Reading a nanobody interface with an Idiomarinaceae carrier domain

The target is a carrier domain-containing protein from Idiomarinaceae. Its binding site combines a largely nonpolar helical surface with a neighbouring loop, and includes several acidic residues.

Target sequence: MTIREHQLEQMIRDVMDEVAAETGRETLNQIDSQTLLAESGLDSLGLAIVMARLETRLGFDPFARTSDAQFPRTFSELVALYRRQL

Starting nanobody sequence: EVQLVESGGGVVQPGRSLRLSCAASGFSISSYTMHWVRQAPGKGLEWIGNIGRKGTPLYNPSLKSLVTISRDDSTNTLYLQMNSLRAEDTAIYYCAREDDEDERPGFYGLYWGKGTLVTVSS

Structure prediction before any mutation:
Amino acid sequence: MTIREHQLEQMIRDVMDEVAAETGRETLNQIDSQTLLAESGLDSLGLAIVMARLETRLGFDPFARTSDAQFPRTFSELVALYRRQL
Amino acid sequence: EVQLVESGGGVVQPGRSLRLSCAASGFSISSYTMHWVRQAPGKGLEWIGNIGRKGTPLYNPSLKSLVTISRDDSTNTLYLQMNSLRAEDTAIYYCAREDDEDERPGFYGLYWGKGTLVTVSS
């Protein structure tokens, strides 16, 4: 796996922390695979911005091949969107 | 110069549909993720959805059945279609562009339009 899964997860956490800081919020101390994103410290706008930044940093749109994009509910679902490009 | 100009707002009766437009200039809307966001009186910002560079929309799950985001690359215009409007849909509606980190920081790191007011009233 080119970028190891732990490195991908850490990148995603780092982006979540960046967005939270820009809005005066903090993410949870421990975000794991079962963490509901609605309970992560970010609102829906913040999470949408996280995904937009990940698209820019990774150079790929995880929804490009689907006509029915689904907003991820958990951290593991968010990570899975990007895992395929590793 | 980057500009976003929303239009199509106004007073509309409950149950009706409304299409908002966001005319973009100074950049190509197909090169950025574009968002629709609204703010009801006395409330915080609520994300409606976005459309990515490849044209696939993603929606706030709470609004997905009521809204459709599309764009017309030839006119550089973003659209928000809203159906079955209710009083709680009264808000200022904004379009926003994903930030190019080297250009202009804005709130949440987005470039915002000025908004268009939609009032749903009997």

The target's helices present Leu45, Ala48, Ile49, Met51, Ala52 and Glu55, while its loop presents Asp61, Phe63, Ala64 and Asp68 through Phe71. The nanobody meets them with its framework and its three binding loops, CDR1, CDR2 and CDR3. Each step makes one substitution in the working design, the best variant so far. All structures and binding effects here are computed, and none is measured.

Q: What does Thr33Ser, in the binder's CDR1, do?

A: Predicted affinity stays about level, and threonine is kept. Thr33 rests against target Ala52 and hydrogen bonds to target Glu55, whereas serine, a methyl group smaller, makes no lasting contact. This suggests that threonine's contacts bring little net benefit.

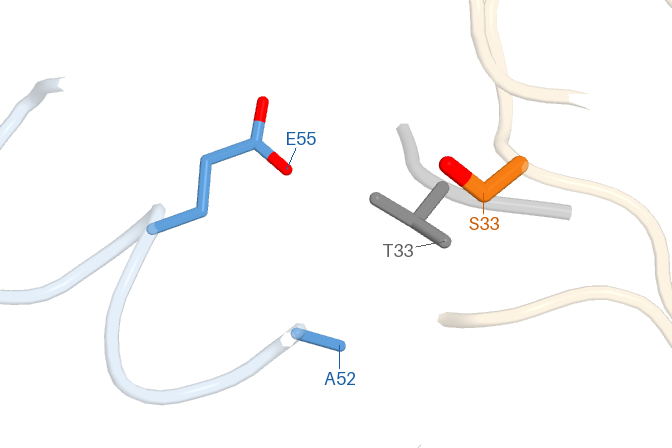
Thr33Ser, with the old side chain in gray, the new one in orange, and target Ala52 and Glu55 in blue. These views use one predicted model apiece and draw its polar contacts as dashes; the text goes by what most predictions agree on, which may be fewer bonds.

Q: How does Leu58Asn, in CDR2, fare?

A: It ranks worse. Leucine nestles among target Met51, Phe63, Ala69, Gln70 and Phe71, and with asparagine the binding arrangement becomes uncertain. A polar amide probably gains too little in this greasy pocket to repay the cost of shedding water.

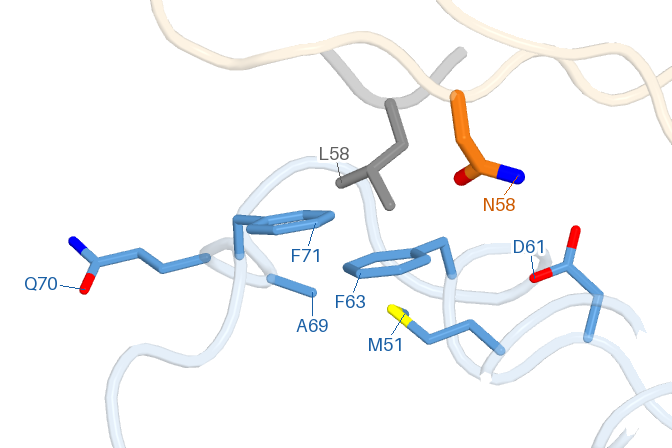
Leu58Asn among target Met51, Asp61, Phe63, Ala69, Gln70 and Phe71.

Q: What follows when Glu98Tyr puts an aromatic ring in CDR3?

A: Computed binding goes down sharply. Glutamate lies against target Ala52, but the tyrosine variant cannot be placed reliably. The rigid ring may be too bulky for the space beside the helix.

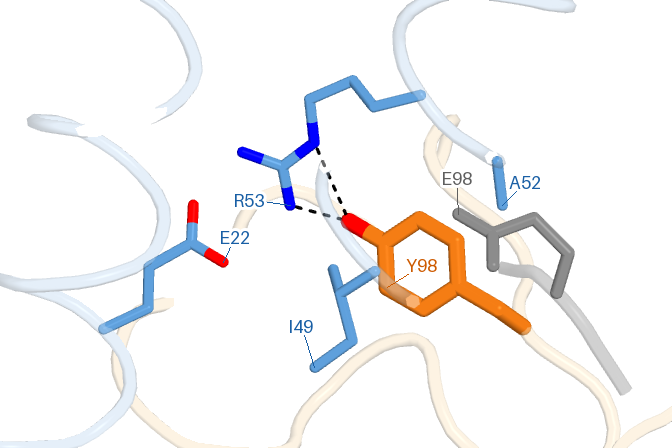
Glu98Tyr with target Glu22, Ile49, Ala52 and Arg53.

Q: And if Glu98Arg reverses the charge there?

A: The variant ranks far worse. No dependable structure shows what replaces glutamate's contact with target Ala52. Arginine's length could crowd the site, and its positive charge could repel the target's nearby Arg53.

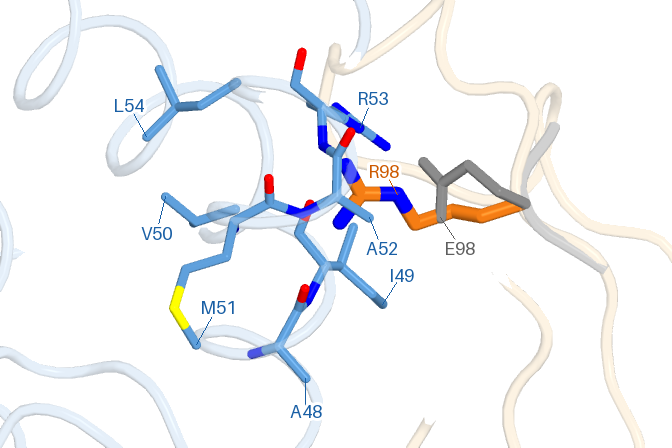
Glu98Arg laid onto the earlier design's pose, beside target residues Ala48 through Leu54.

Q: What about Glu98Gln, which exchanges the acid for an amide?

A: Predicted affinity rises, and Gln98 enters the working design. It touches target Ala52 just as glutamate does, and elsewhere binder Glu101 gains a salt bridge to target Arg57. Glutamine keeps nearly the same shape and remains polar, so it plausibly fits the same space without the cost of partly burying a charge.

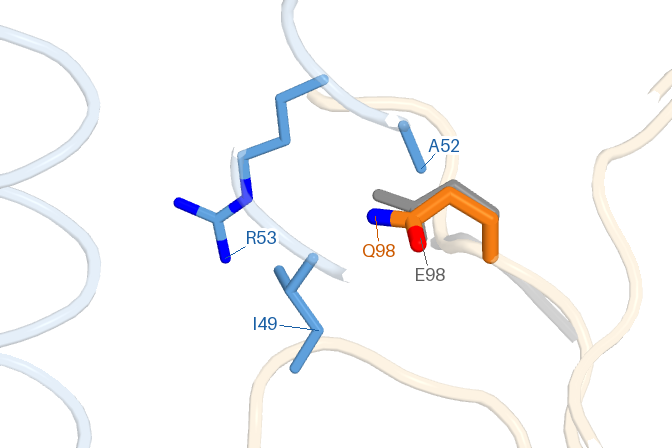
Glu98Gln with target Ile49, Ala52 and Arg53.

Q: How does the design respond to Thr56Met in CDR2?

A: It is predicted to bind far worse. Threonine leans on target Phe63 and hydrogen bonds to that residue's backbone. The methionine variant has no trustworthy placement, but its longer side chain lacks the hydroxyl for such a bond, which may account for the drop.

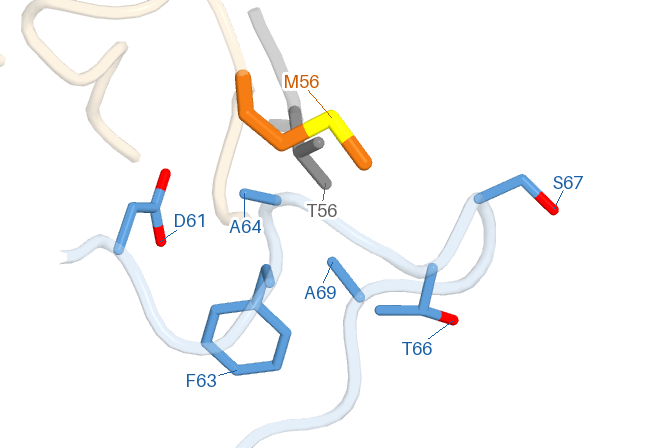
Thr56Met beside target Asp61, Phe63, Ala64, Thr66, Ser67 and Ala69.

Q: What is the effect of Tyr59Val, further along CDR2?

A: Predicted affinity falls steeply. Both tyrosine and valine only graze target Phe71, so the contacts do not explain the result. One possibility is that tyrosine supports the nanobody's own structure around its neighbour Leu58.

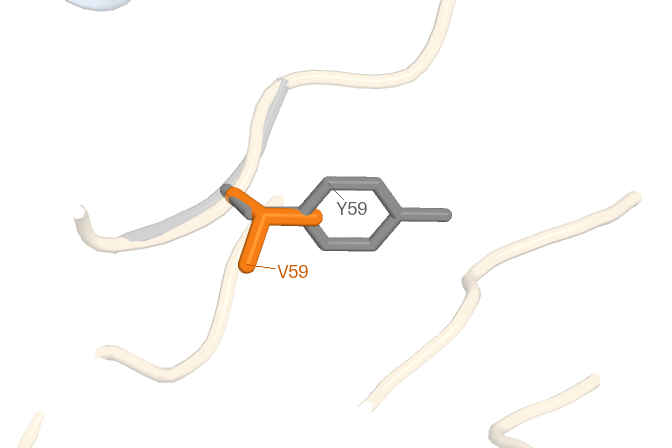
Tyr59Val, with no target residue close enough to be drawn.

Q: Where does Leu110Arg, in CDR3, rank?

A: Far worse than the working design. Leucine makes a hydrophobic contact with target Ile49, and with arginine the modelled complex is unreliable. A charged group is probably a poor partner for this hydrocarbon surface.

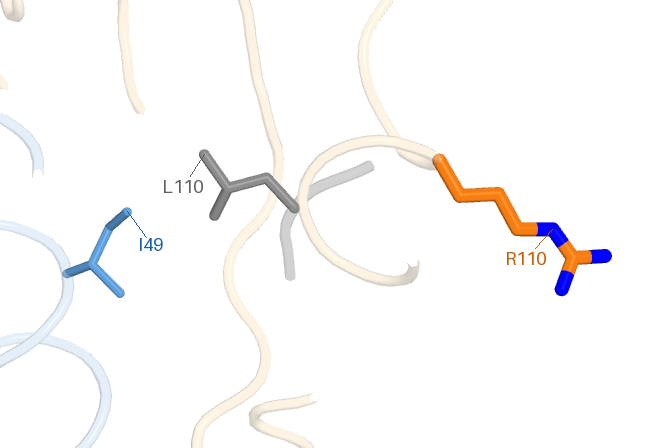
Leu110Arg superimposed on the earlier design's pose, next to target Ile49.

Q: What happens with His35Val in CDR1?

A: Computed binding goes down a long way. Histidine sits against target Ala48, while the valine variant's position on the target is unresolved. Alanine projects very little from a helix, so the shorter valine may fail to reach it and leave a gap.

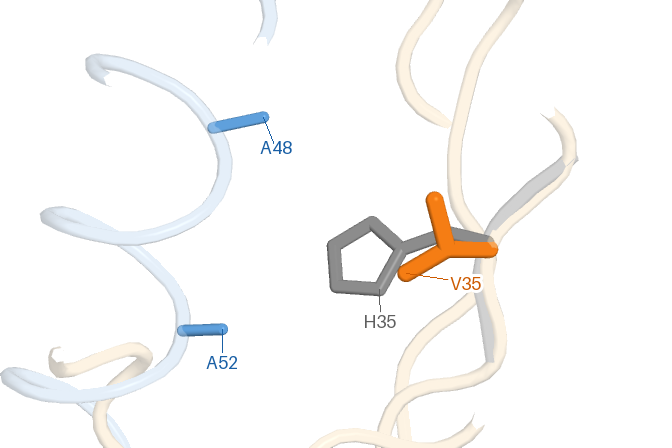
His35Val laid onto the earlier design's pose, with target Ala48 and Ala52.

Q: Back in CDR3, how does Gln98Leu compare?

A: It ranks far worse, so glutamine stays. Whether leucine keeps the contact with target Ala52 is unclear, because the variant has no convincing bound arrangement. Removing charge is evidently not enough: the position seems to suit a slender side chain with a neutral, polar tip.

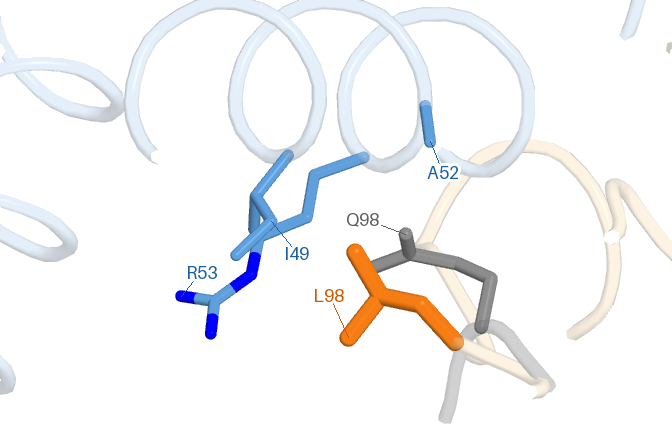
Gln98Leu overlaid on the earlier design's pose, with target Ile49, Ala52 and Arg53.

Q: What comes of shortening a CDR2 side chain with Lys54Ser?

A: Computed binding goes up, and Ser54 is carried forward. Lysine touches target Ala64. Serine keeps that contact and also settles against target Asp61, forming a hydrogen bond with it. Lysine might look the natural partner for an aspartate, but it makes no salt bridge here, and the short hydroxyl appears better placed.

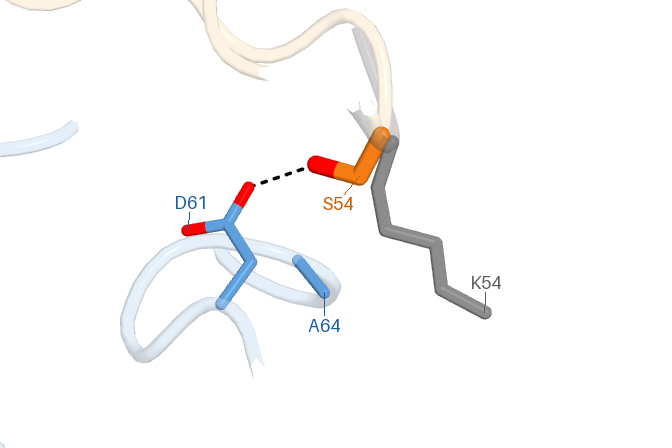
Lys54Ser with target Asp61 and Ala64.

Q: What does Leu58Pro do in the same loop?

A: Predicted affinity falls heavily. Leucine's fit among target Met51, Phe63 and Phe71 gives way to an uncertain complex. Proline is nonpolar but short, and it constrains the backbone, so it could both underfill the pocket and distort CDR2.

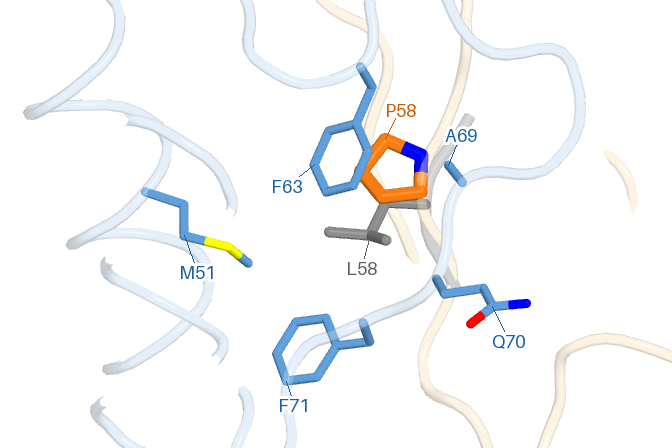
Leu58Pro among target Met51, Phe63, Ala69, Gln70 and Phe71.

Q: How does Asn50Gly, which removes a CDR2 side chain, turn out?

A: The variant is predicted to bind worse. Asparagine just brushes target Ala48, and glycine has no persistent contact. So small a change hardly explains the outcome, though glycine may leave a cavity or loosen the loop.

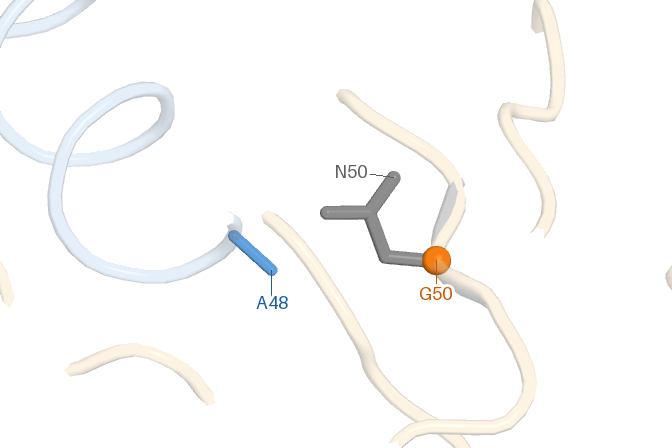
Asn50Gly near target Ala48.

Q: And Gly52Lys, which adds a side chain to CDR2?

A: It ranks worse. Glycine scarcely meets target Asp61, whereas lysine lies against both Glu55 and Asp61. Binder Trp47 also gains a backbone hydrogen bond with target Ser44, and binder Trp112 reaches target Leu45. However, binder Arg53 loses its salt bridge to target Glu55, and binder Ser54 loses its packing against target Asp61 and Ala64. Lysine seems to displace interactions worth more than those it brings.

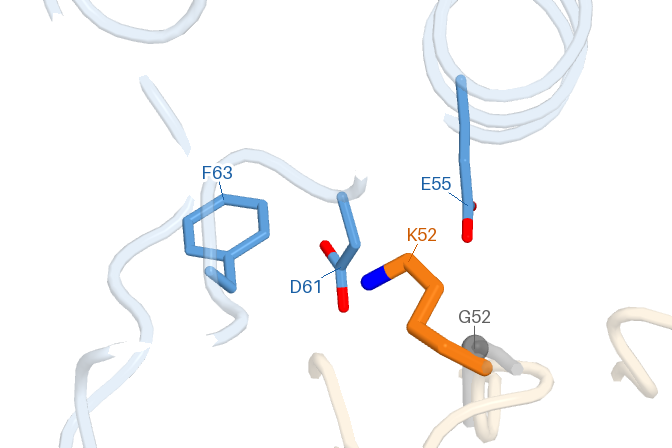
Gly52Lys with target Glu55, Asp61 and Phe63.

Q: What is the result of Leu58Tyr?

A: Computed binding goes down greatly, and leucine remains. The tyrosine variant cannot be positioned with confidence. Target Phe63 and Phe71 might seem good company for another ring, but the pocket that holds leucine probably cannot accommodate a longer, flat side chain ending in a hydroxyl.

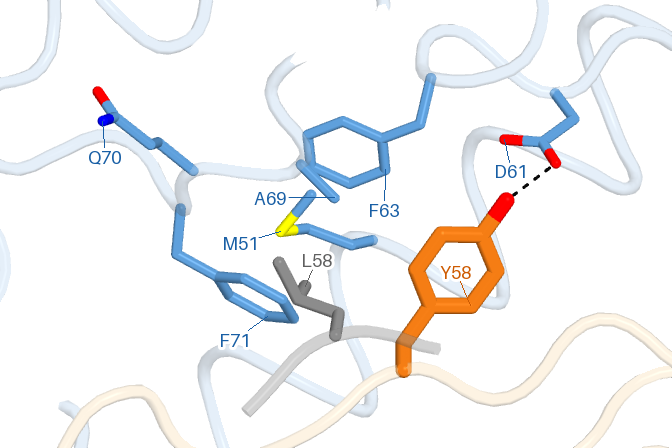
Leu58Tyr among target Met51, Asp61, Phe63, Ala69, Gln70 and Phe71.

Q: How does Ser54Ile, a nonpolar substitution in CDR2, perform?

A: Predicted affinity falls. Isoleucine still touches target Asp61 and Ala64, but serine's hydrogen bond to Asp61 is gone. That points to the hydroxyl, more than contact alone, as the source of serine's advantage.

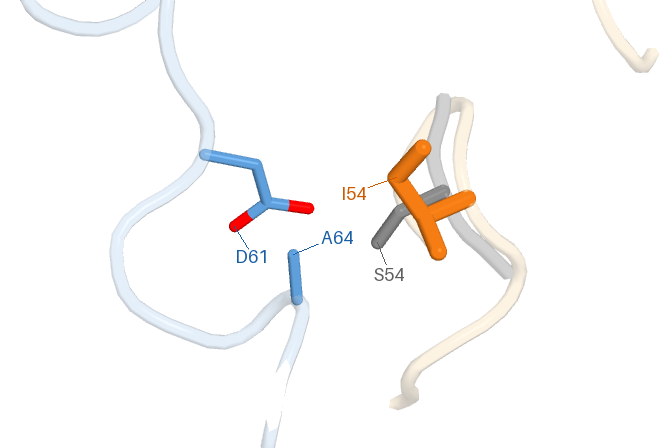
Ser54Ile with target Asp61 and Ala64.

Q: In CDR1, what happens when Thr33Val trades a hydroxyl for a methyl group?

A: The variant is predicted to bind better, and Val33 joins the working design. Both residues rest on target Ala52, and by this step threonine no longer hydrogen bonds to target Glu55. New backbone hydrogen bonds link binder Arg53 with target Glu55 and binder Ser54 with target Asp61. Valine may offer the alanine a less polar surface of the same shape while helping CDR2 settle.

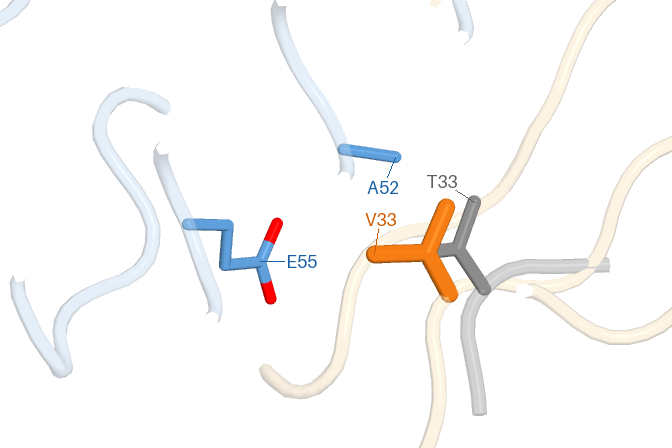
Thr33Val with target Ala52 and Glu55.

Q: What does one more carbon do, in Val33Leu?

A: The design ranks far worse, so valine is retained. Leucine still meets target Ala52, and binder Tyr108 picks up target Gly46. But binder His35 parts from target Ala48, and binder Arg53 loses its packing and backbone hydrogen bond with target Glu55. The longer side chain probably wedges its neighbours away from the helix.

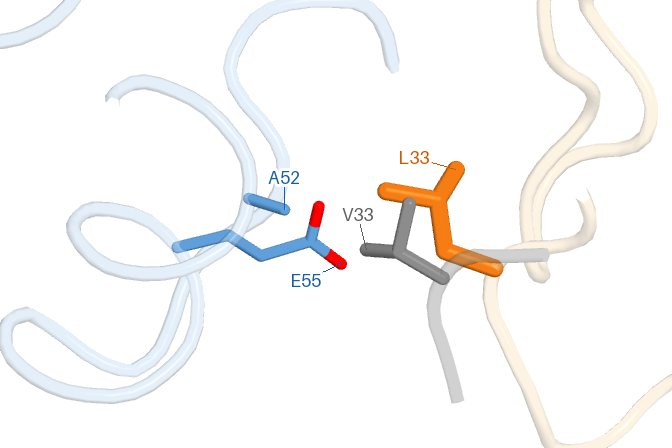
Val33Leu with target Ala52 and Glu55.

The best design of the series carries Thr33Val, Lys54Ser and Glu98Gln. It ranks far better than the starting nanobody, and its interface is predicted with confidence. The salt bridge between binder Glu101 and target Arg57 does not persist in it.

Final sequence: EVQLVESGGGVVQPGRSLRLSCAASGFSISSYVMHWVRQAPGKGLEWIGNIGRSGTPLYNPSLKSLVTISRDDSTNTLYLQMNSLRAEDTAIYYCARQDDEDERPGFYGLYWGKGTLVTVSS

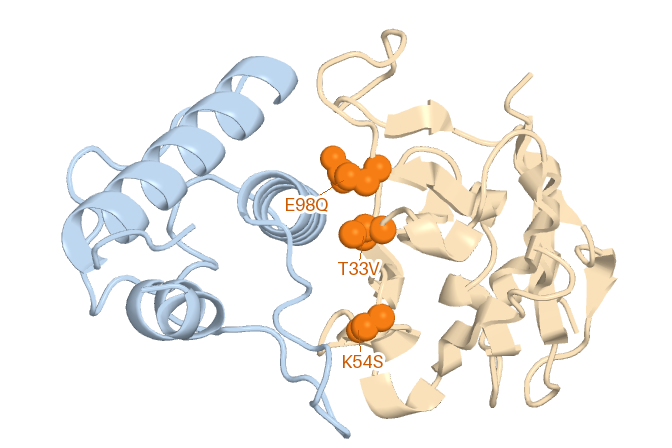
The whole final complex, with the target in pale blue, the binder in pale orange, and the side chains of Val33, Ser54 and Gln98 as orange spheres.

Against the target's helical surface, the predictions favor closely fitted, uncharged side chains. Target Ala52 is best matched by a compact valine at binder position 33 and a neutral amide at 98. Binder His35 covers target Ala48, and the nonpolar Leu110 meets target Ile49. Binder Trp47 and Tyr108 also make broad contacts around target Leu45, although no step tests them.

Along the target's loop, the predictions favor leucine at binder position 58, in the pocket lined by target Met51, Phe63 and Phe71. They also favor small hydroxyl side chains at 54 and 56, which bond to target Asp61 and the backbone of target Phe63. Salt bridges join binder Arg53 to target Glu55 and binder Lys64 to target Asp68.

The changes to avoid, by these predictions, are extra bulk at binder positions 33, 52, 56, 58 and 98, positive charge at 52, 98 and 110, asparagine or proline at 58, and purely hydrocarbon side chains at 54 and 98. His35 is best left in place, as are Asn50 and Tyr59, whose replacement lowers computed binding even though they hardly touch the target.